# Variants of a nanobody against a bacterial Ig-like domain

The starting design was a nanobody of 115 residues that lay across the strands and adjoining loops of a bacterial Ig-like domain-containing protein from unclassified Elusimicrobiota. Every structure and every effect on binding described here was computed, and none was measured.

Target sequence, which may be a single domain of the protein: MKSVVKNAFDSLKIKPVAPVRPIVDFPVQNETIYSSHYTIRVSASEKAESVDVSIDQGTWQACRKSEGFWWYDWSGFDNGEHEVTARTPGKGGRYLVATPVEFMVERPN

Starting nanobody: QLQLVESGGGLVQAGGSMRLSCAASRNGNIDYLGWHRQAPGKQRELVAKIVGGVIVYADSVKGRFTISRDNTKNTVYLQMNSLKVEDTAVYYCAALAFDIAEWYWGQGTQVTVSS

The predicted pose of the binder on its target:
């Protein structure tokens, strides 16, 4: 449903804005995690309707939205090197993908 | 769909060199191309990757391995020098095209380093 207010706002103020790719905020590049649970945080465009993460080139897992960010509670992981990236739907059935972040897990044993 | 074909593996003596190739069948840019490896009984690990022109190496291979890419062919290479027995693994090519946002893997090629 369209409204007169939306159309007036669009015609007066909107400039084309480059697509905003998601960003993995946490973990940071080369972070070391010492715990058995970790919450991944992703920033995405205000327009994003969903965000998924892929850990270690695995299946895409849905994030929950809260407080203006996207979150994934991650557990059950092995020690060693890991990689995470994120995606959000873009235009035309395509995706926008974050630059992957590499990090380390060193849980005490 | 995207297919990845690795070549160049085999048997080599410690201290030797070997070059792996991975050709992607897709007609277009692939934003992530890289090499991973899995030794028997271990988890798959990153070896080297190129993501949007940025190169990343695992610490264990820095200074010994070089990744390069032929952008006109969507082909990635891994030059492996000063090979160690610990480098013995199946080497897999991996790709992610950002517009599709799906991971693609090759079948793997065995690299065996003998002492």

Residues are numbered sequentially along each chain, not by an antibody scheme. From the binder's CDR1 and CDR2, Tyr32 and Lys49 met an acidic patch formed by the target's Glu83 and Glu102. CDR3 ran alongside the target strand bearing Arg94, Tyr95 and Val97, and reached over to the target's Trp60 and Arg87. The binder's His36, Trp103 and Trp105 gathered around Gln57, in a target loop.

## The acidic patch

The first mutant had phenylalanine in place of the binder's Tyr32, and it was predicted to bind far more weakly than the start. The tyrosine had rested against the target's Glu83 and Pro100 and formed a hydrogen bond to Glu83. With phenylalanine, the nanobody could not be placed reliably on the target. Only a hydroxyl separates the two residues, which suggests that the hydrogen bond mattered a great deal.

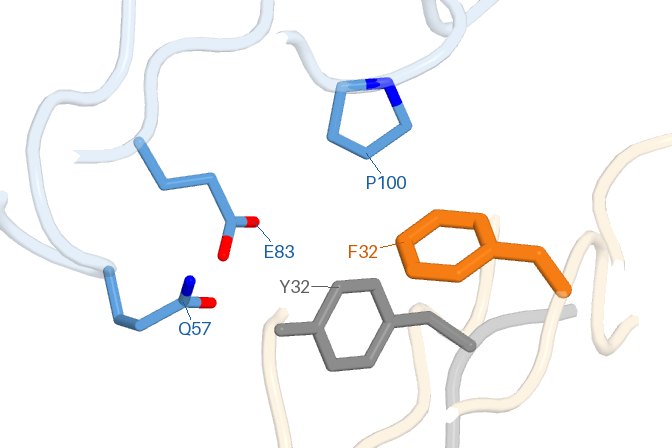
Phenylalanine in place of Tyr32, with the old side chain gray, the new one orange, and the target's Gln57, Glu83 and Pro100 blue. Here and below, any dashes link polar atoms that lie close in one sampled model; the description keeps to bonds found in a majority of the models.

With serine in place of Val56, in CDR2, the modelled interface improved. Valine had only grazed the target's Glu102, whereas serine formed a hydrogen bond to it. A small polar residue is plausibly a better neighbor for a carboxylate than a branched hydrocarbon, although the gain could have come from adding the hydroxyl or from removing the valine. This became the best design so far.

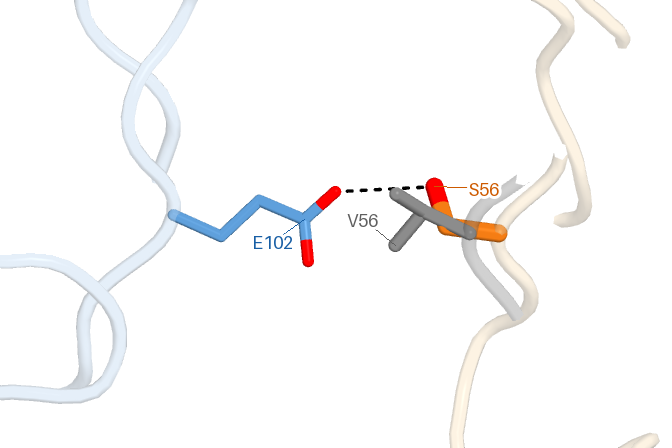
Serine in place of Val56, beside the target's Glu102.

## CDR3 and CDR1

Isoleucine in place of Ala97, in CDR3, outperformed the Ser56 design in silico. Neither residue made a lasting contact with the target, so the contacts do not explain the gain. A larger, β-branched side chain might steady the loop, but that is conjecture. Ile97 was carried forward together with Ser56.

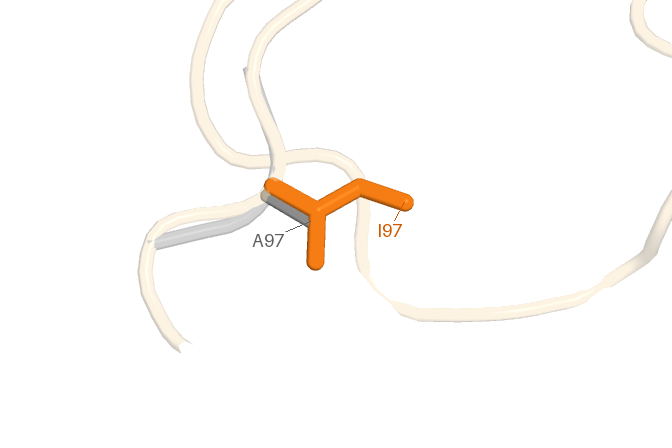
Isoleucine in place of Ala97, with no target residue near enough to be drawn.

Proline in place of Ala101, further along CDR3, was computed to be highly unfavorable. The alanine's backbone had formed hydrogen bonds with the target's Trp60 and Arg87, and the residue had nestled against Arg87 and Tyr95. The mutant gave no trustworthy binding arrangement. Proline lacks an amide hydrogen and restricts the main chain, so it probably could not reproduce that backbone fit.

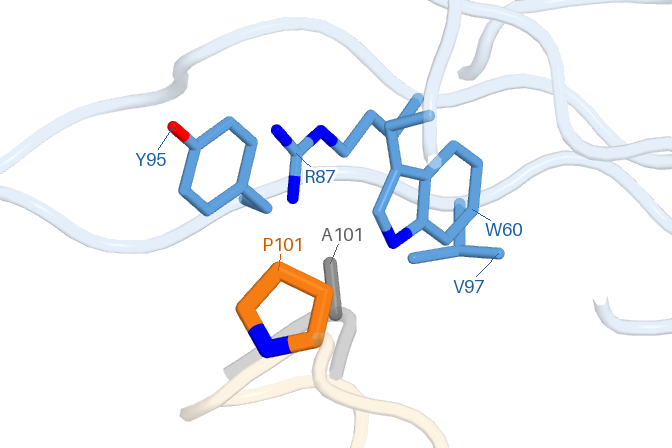
Proline in place of Ala101, among the target's Trp60, Arg87, Tyr95 and Val97.

Back in CDR1, leucine in place of Tyr32 made the modelled interface deteriorate sharply. No dependable complex emerged. Leucine offers neither a hydroxyl for the target's Glu83 nor a flat ring to lay against its Pro100. Taken with the phenylalanine result, this suggested that hydrophobic bulk alone was not enough here.

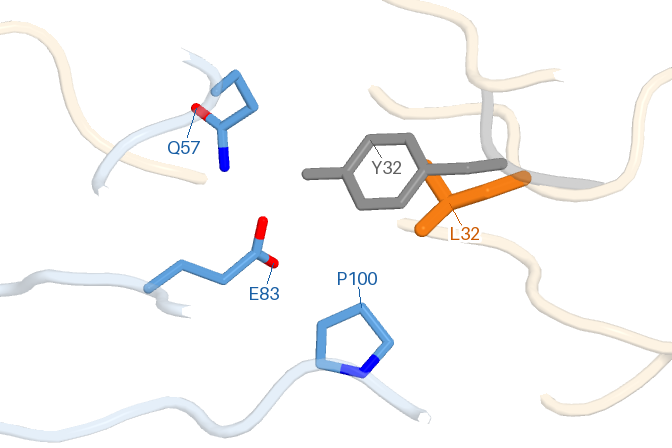
Leucine in place of Tyr32, with the target's Gln57, Glu83 and Pro100.

Tyrosine in place of the binder's Phe98 left predicted binding about the same. Either ring leaned on the target's Val97, and the added hydroxyl found no steady partner. The contact seemed to rely on the ring that both residues share, and Phe98 stayed.

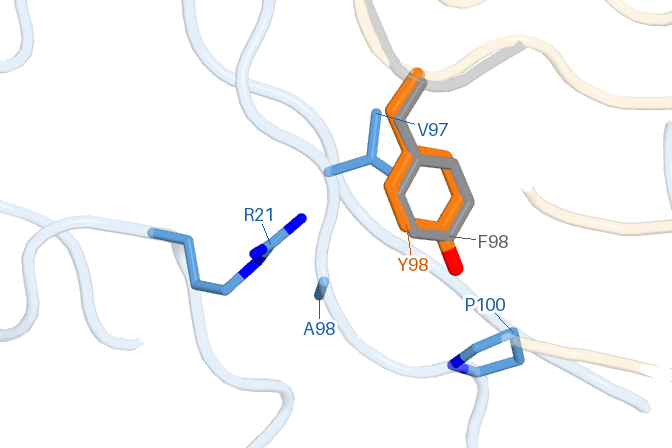
Tyrosine in place of Phe98, near the target's Arg21, Val97, Ala98 and Pro100.

The mutant with phenylalanine in place of Ile100, in CDR3, was expected to be a weaker binder than the best design so far. Both side chains made only glancing contact with the target's Tyr95. The larger ring thus brought no extra packing, but the contacts give no clear reason for the loss.

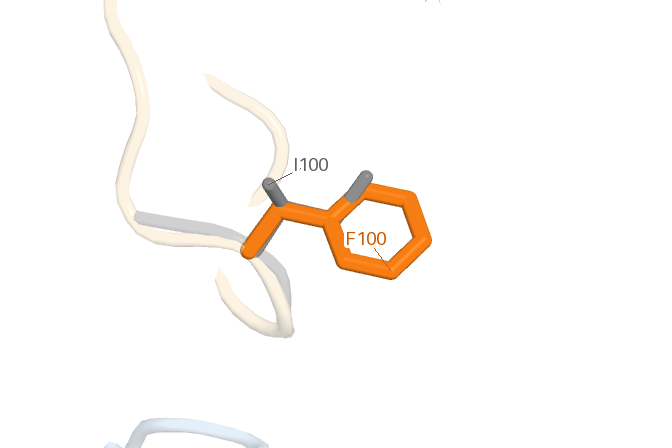
Phenylalanine in place of Ile100, with no target residue within drawing range.

Valine in place of the binder's Leu96 underperformed by a wide margin in silico. Leucine had just brushed the target's Trp60 and Val97, yet with valine the nanobody's position became uncertain. Such light contacts hardly account for so large an effect. Valine is shorter and branches closer to the backbone, so it may have disturbed the base of CDR3.

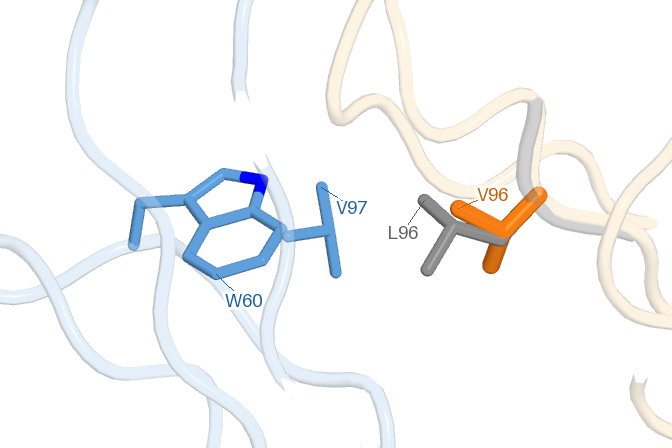
Valine in place of Leu96, laid onto the earlier design's pose, with the target's Trp60 and Val97.

With threonine in place of Ile100, the nanobody was predicted to bind more weakly. The faint contact with the target's Tyr95 persisted, but there were shifts elsewhere. The binder's Ala101 lost its backbone hydrogen bond to the target's Arg87 and settled against the target's Trp60. In the framework, Glu45 replaced Asp59 as the like charge near the target's Glu81. The lost hydrogen bond may have contributed, though it would not explain the phenylalanine result. Perhaps isoleucine supported the loop's shape better than either an aromatic or a small polar residue, and it was retained.

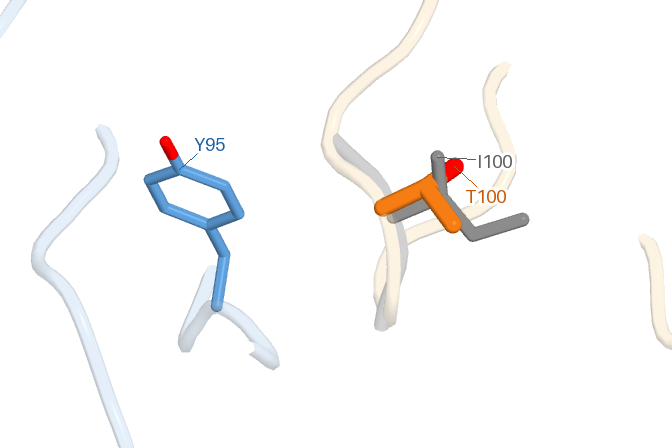
Threonine in place of Ile100, next to the target's Tyr95.

Methionine in place of Leu33, in CDR1, was computed to be roughly neutral. Neither side chain engaged the target in any sustained way, and the nanobody apparently accommodated one hydrophobic residue as well as the other. The mutation was not kept.

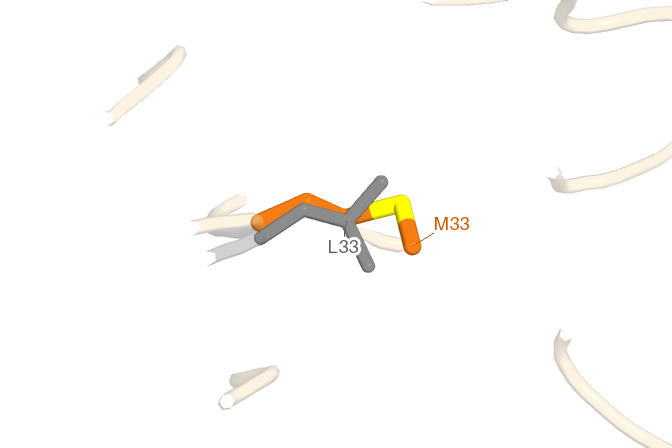
Methionine in place of Leu33, with no target residue close enough to appear.

## Around the target's Arg21, Thr99 and Pro100

Glutamate in place of Gly52, in CDR2, gave a mutant predicted to bind more tightly. Glycine had made no stable contact, while the glutamate formed a salt bridge with the target's Arg21 and a hydrogen bond with its Thr99. A carboxylate suits both a positive guanidinium group and a hydrogen-bond donor, and these new contacts probably explain the gain. The best design so far now carried Glu52, Ser56 and Ile97.

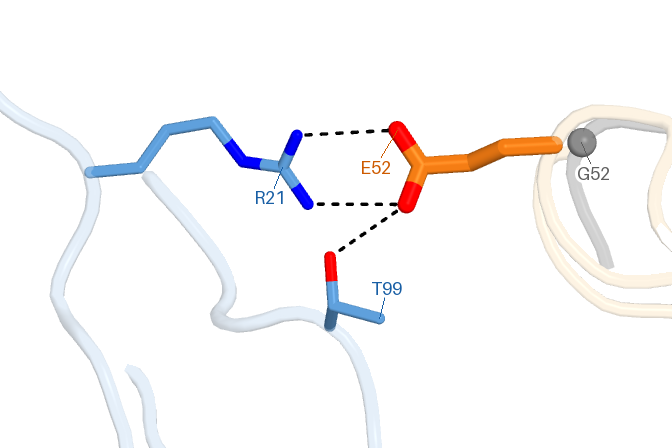
Glutamate in place of Gly52, with the target's Arg21 and Thr99.

Aspartate in place of that Glu52 caused the modelled interface to deteriorate. The salt bridge to the target's Arg21 survived, but the hydrogen bond to Thr99 did not. Aspartate has the same charge on a chain shorter by one methylene, so reach seemed to matter as well as charge. Glu52 remained.

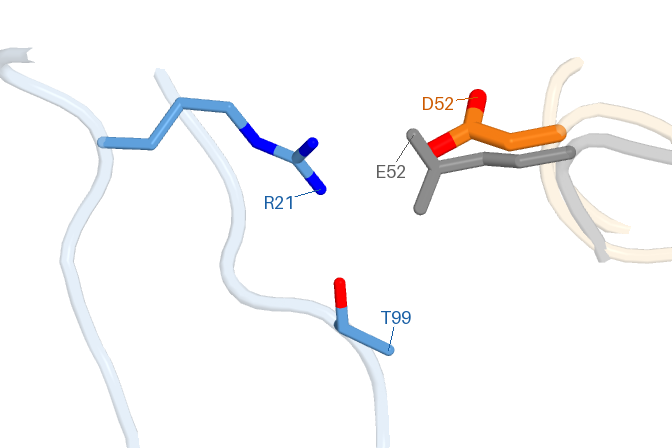
Aspartate in place of Glu52, with the target's Arg21 and Thr99.

Leucine in place of Tyr32 came up again, now in the nanobody carrying Glu52, and this mutant was expected to be a much weaker binder. This time the contacts could be read. Leucine lost both the hydrogen bond and the packing with the target's Glu83, and it only skimmed Pro100. The binder's Glu52 also lost its hydrogen bond to the target's Thr99, suggesting that the tyrosine helped to hold CDR2 in position too.

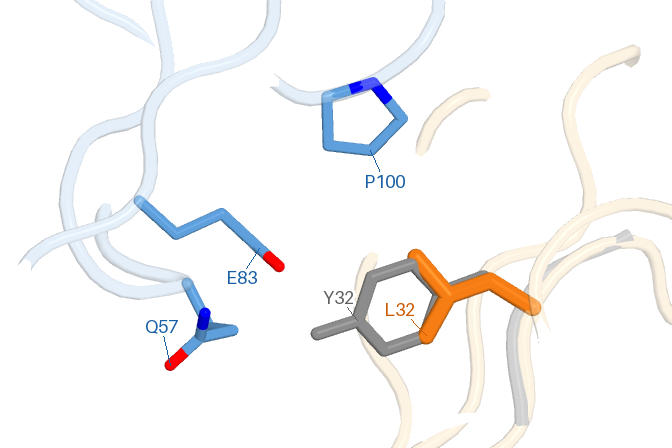
Leucine in place of Tyr32 in the Glu52 design, with the target's Gln57, Glu83 and Pro100.

## CDR2 and CDR3 against the strands

Glycine in place of the binder's Ser56 performed about as well in silico as the best design so far. The hydrogen bond to the target's Glu102 disappeared, while elsewhere the binder's Trp103 came to rest on the target's Trp60. The earlier gain at this position may therefore have owed more to removing valine than to the serine's hydrogen bond, unless the new packing made up for the loss. Ser56 was kept.

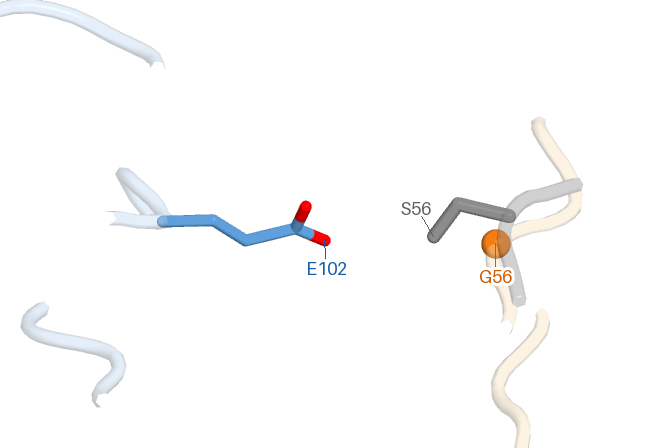
Glycine in place of Ser56, beside the target's Glu102.

Predicted binding was essentially unchanged by glycine in place of Ala101 in CDR3. Glycine gave up the packing against the target's Arg87 and Tyr95 but preserved the backbone hydrogen bonds to Trp60 and Arg87. Here too, the binder's Trp103 gained contact with the target's Trp60. Set beside the proline mutant, this implied that the main chain mattered more than the methyl group. The alanine stayed.

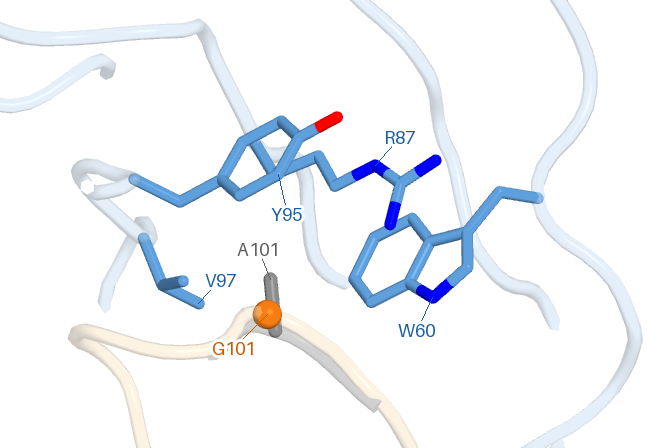
Glycine in place of Ala101, among the target's Trp60, Arg87, Tyr95 and Val97.

Tyrosine in place of Lys49, in CDR2, was computed to be strongly unfavorable. The lysine had formed salt bridges with the target's Glu83 and Glu102 while lying against the latter, and without it no convincing bound position was found. A bulky, neutral ring cannot balance those carboxylates, so the lost charge is a likely cause, perhaps compounded by crowding.

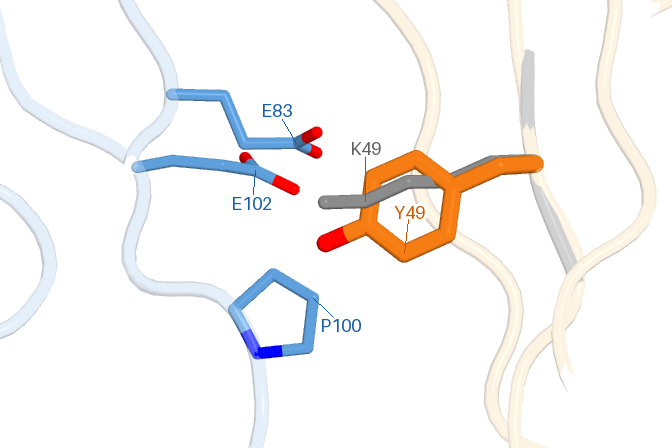
Tyrosine in place of Lys49, laid onto the earlier design's pose, with the target's Glu83, Pro100 and Glu102.

With glutamate in place of the binder's Asp99, the modelled interface neither improved nor deteriorated appreciably. In the best design so far, the aspartate lay against the target's Arg94, without the salt bridge it had made at the start, and shared a backbone-to-backbone hydrogen bond with the target's Tyr95. Glutamate kept these contacts and restored the salt bridge, and the binder's Arg44 gained a hydrogen bond to the target's Gln57. These additions brought no evident advantage, and the mutation was not adopted.

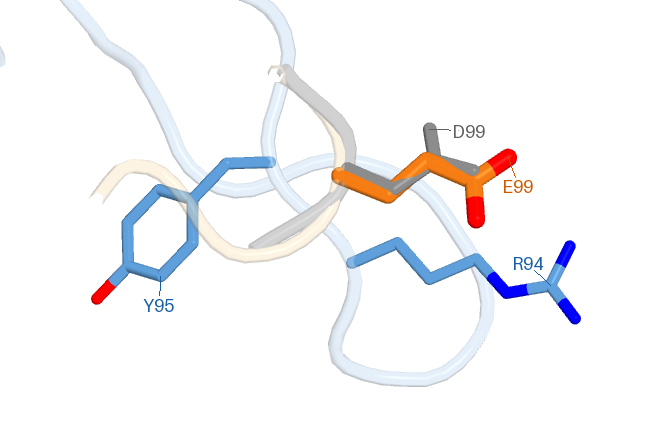
Glutamate in place of Asp99, with the target's Arg94 and Tyr95.

The nanobody with valine in place of Asp99 was predicted to bind about as tightly as the best design so far. Although uncharged, valine still lay against the target's Arg94 and kept the main-chain bond to Tyr95. Those features were common to aspartate, glutamate and valine, which suggests that charge counted for little here. Asp99 was left in place.

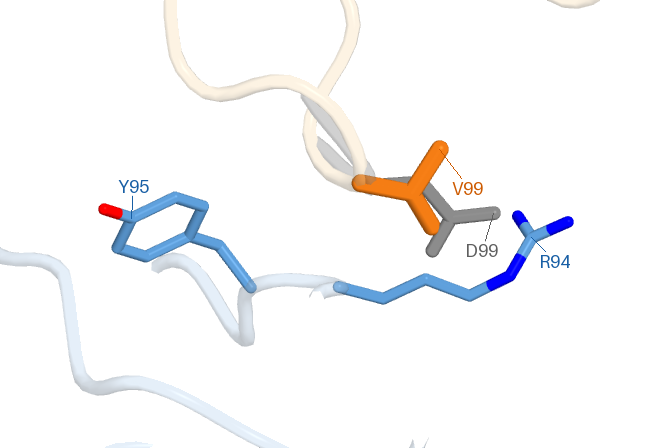
Valine in place of Asp99, with the target's Arg94 and Tyr95.

## The interface as a whole

The best design overall had glutamate in place of Gly52, serine in place of Val56 and isoleucine in place of Ala97. It far outperformed the start in silico, and its interface was predicted with confidence. The model also showed a salt bridge between the binder's own Glu102 and the target's Arg87, while the binder's Asp59 still sat near the like-charged Glu81 of the target.

Final nanobody: QLQLVESGGGLVQAGGSMRLSCAASRNGNIDYLGWHRQAPGKQRELVAKIVEGVISYADSVKGRFTISRDNTKNTVYLQMNSLKVEDTAVYYCAALIFDIAEWYWGQGTQVTVSS

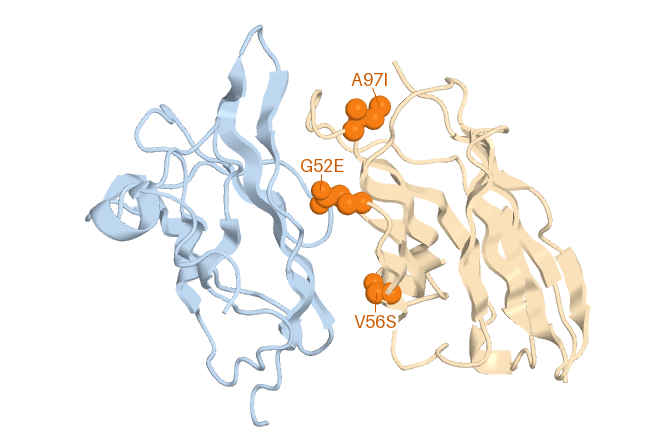
The whole final complex, with the target pale blue, the binder pale orange and the side chains that differ from the start as orange spheres.

Against this target, the predictions favor a binder that meets the acidic patch with a tyrosine at position 32, hydroxyl included, and a positively charged lysine at 49. At 52 they favor an acid long enough to reach both Arg21 and Thr99 of the target, and at 56 a small residue such as serine or glycine.

In CDR3, they favor backbone hydrogen bonds from positions 99 and 101, with some freedom of side chain at 99 and either alanine or glycine at 101. Either phenylalanine or tyrosine served at 98. Leucine at 96 and isoleucine at 97 and 100 were preferred despite little or no contact with the target, so sparse contact did not make a position safe to change. The binder's His36, Trp103 and Trp105 still surrounded the target's Gln57, but their importance was not tested.

The changes that the predictions argue against most strongly are phenylalanine or leucine at binder position 32, tyrosine at 49, valine at 96 and proline at 101. Less severely, they also disfavor shortening the acid at 52 and placing phenylalanine or threonine at 100.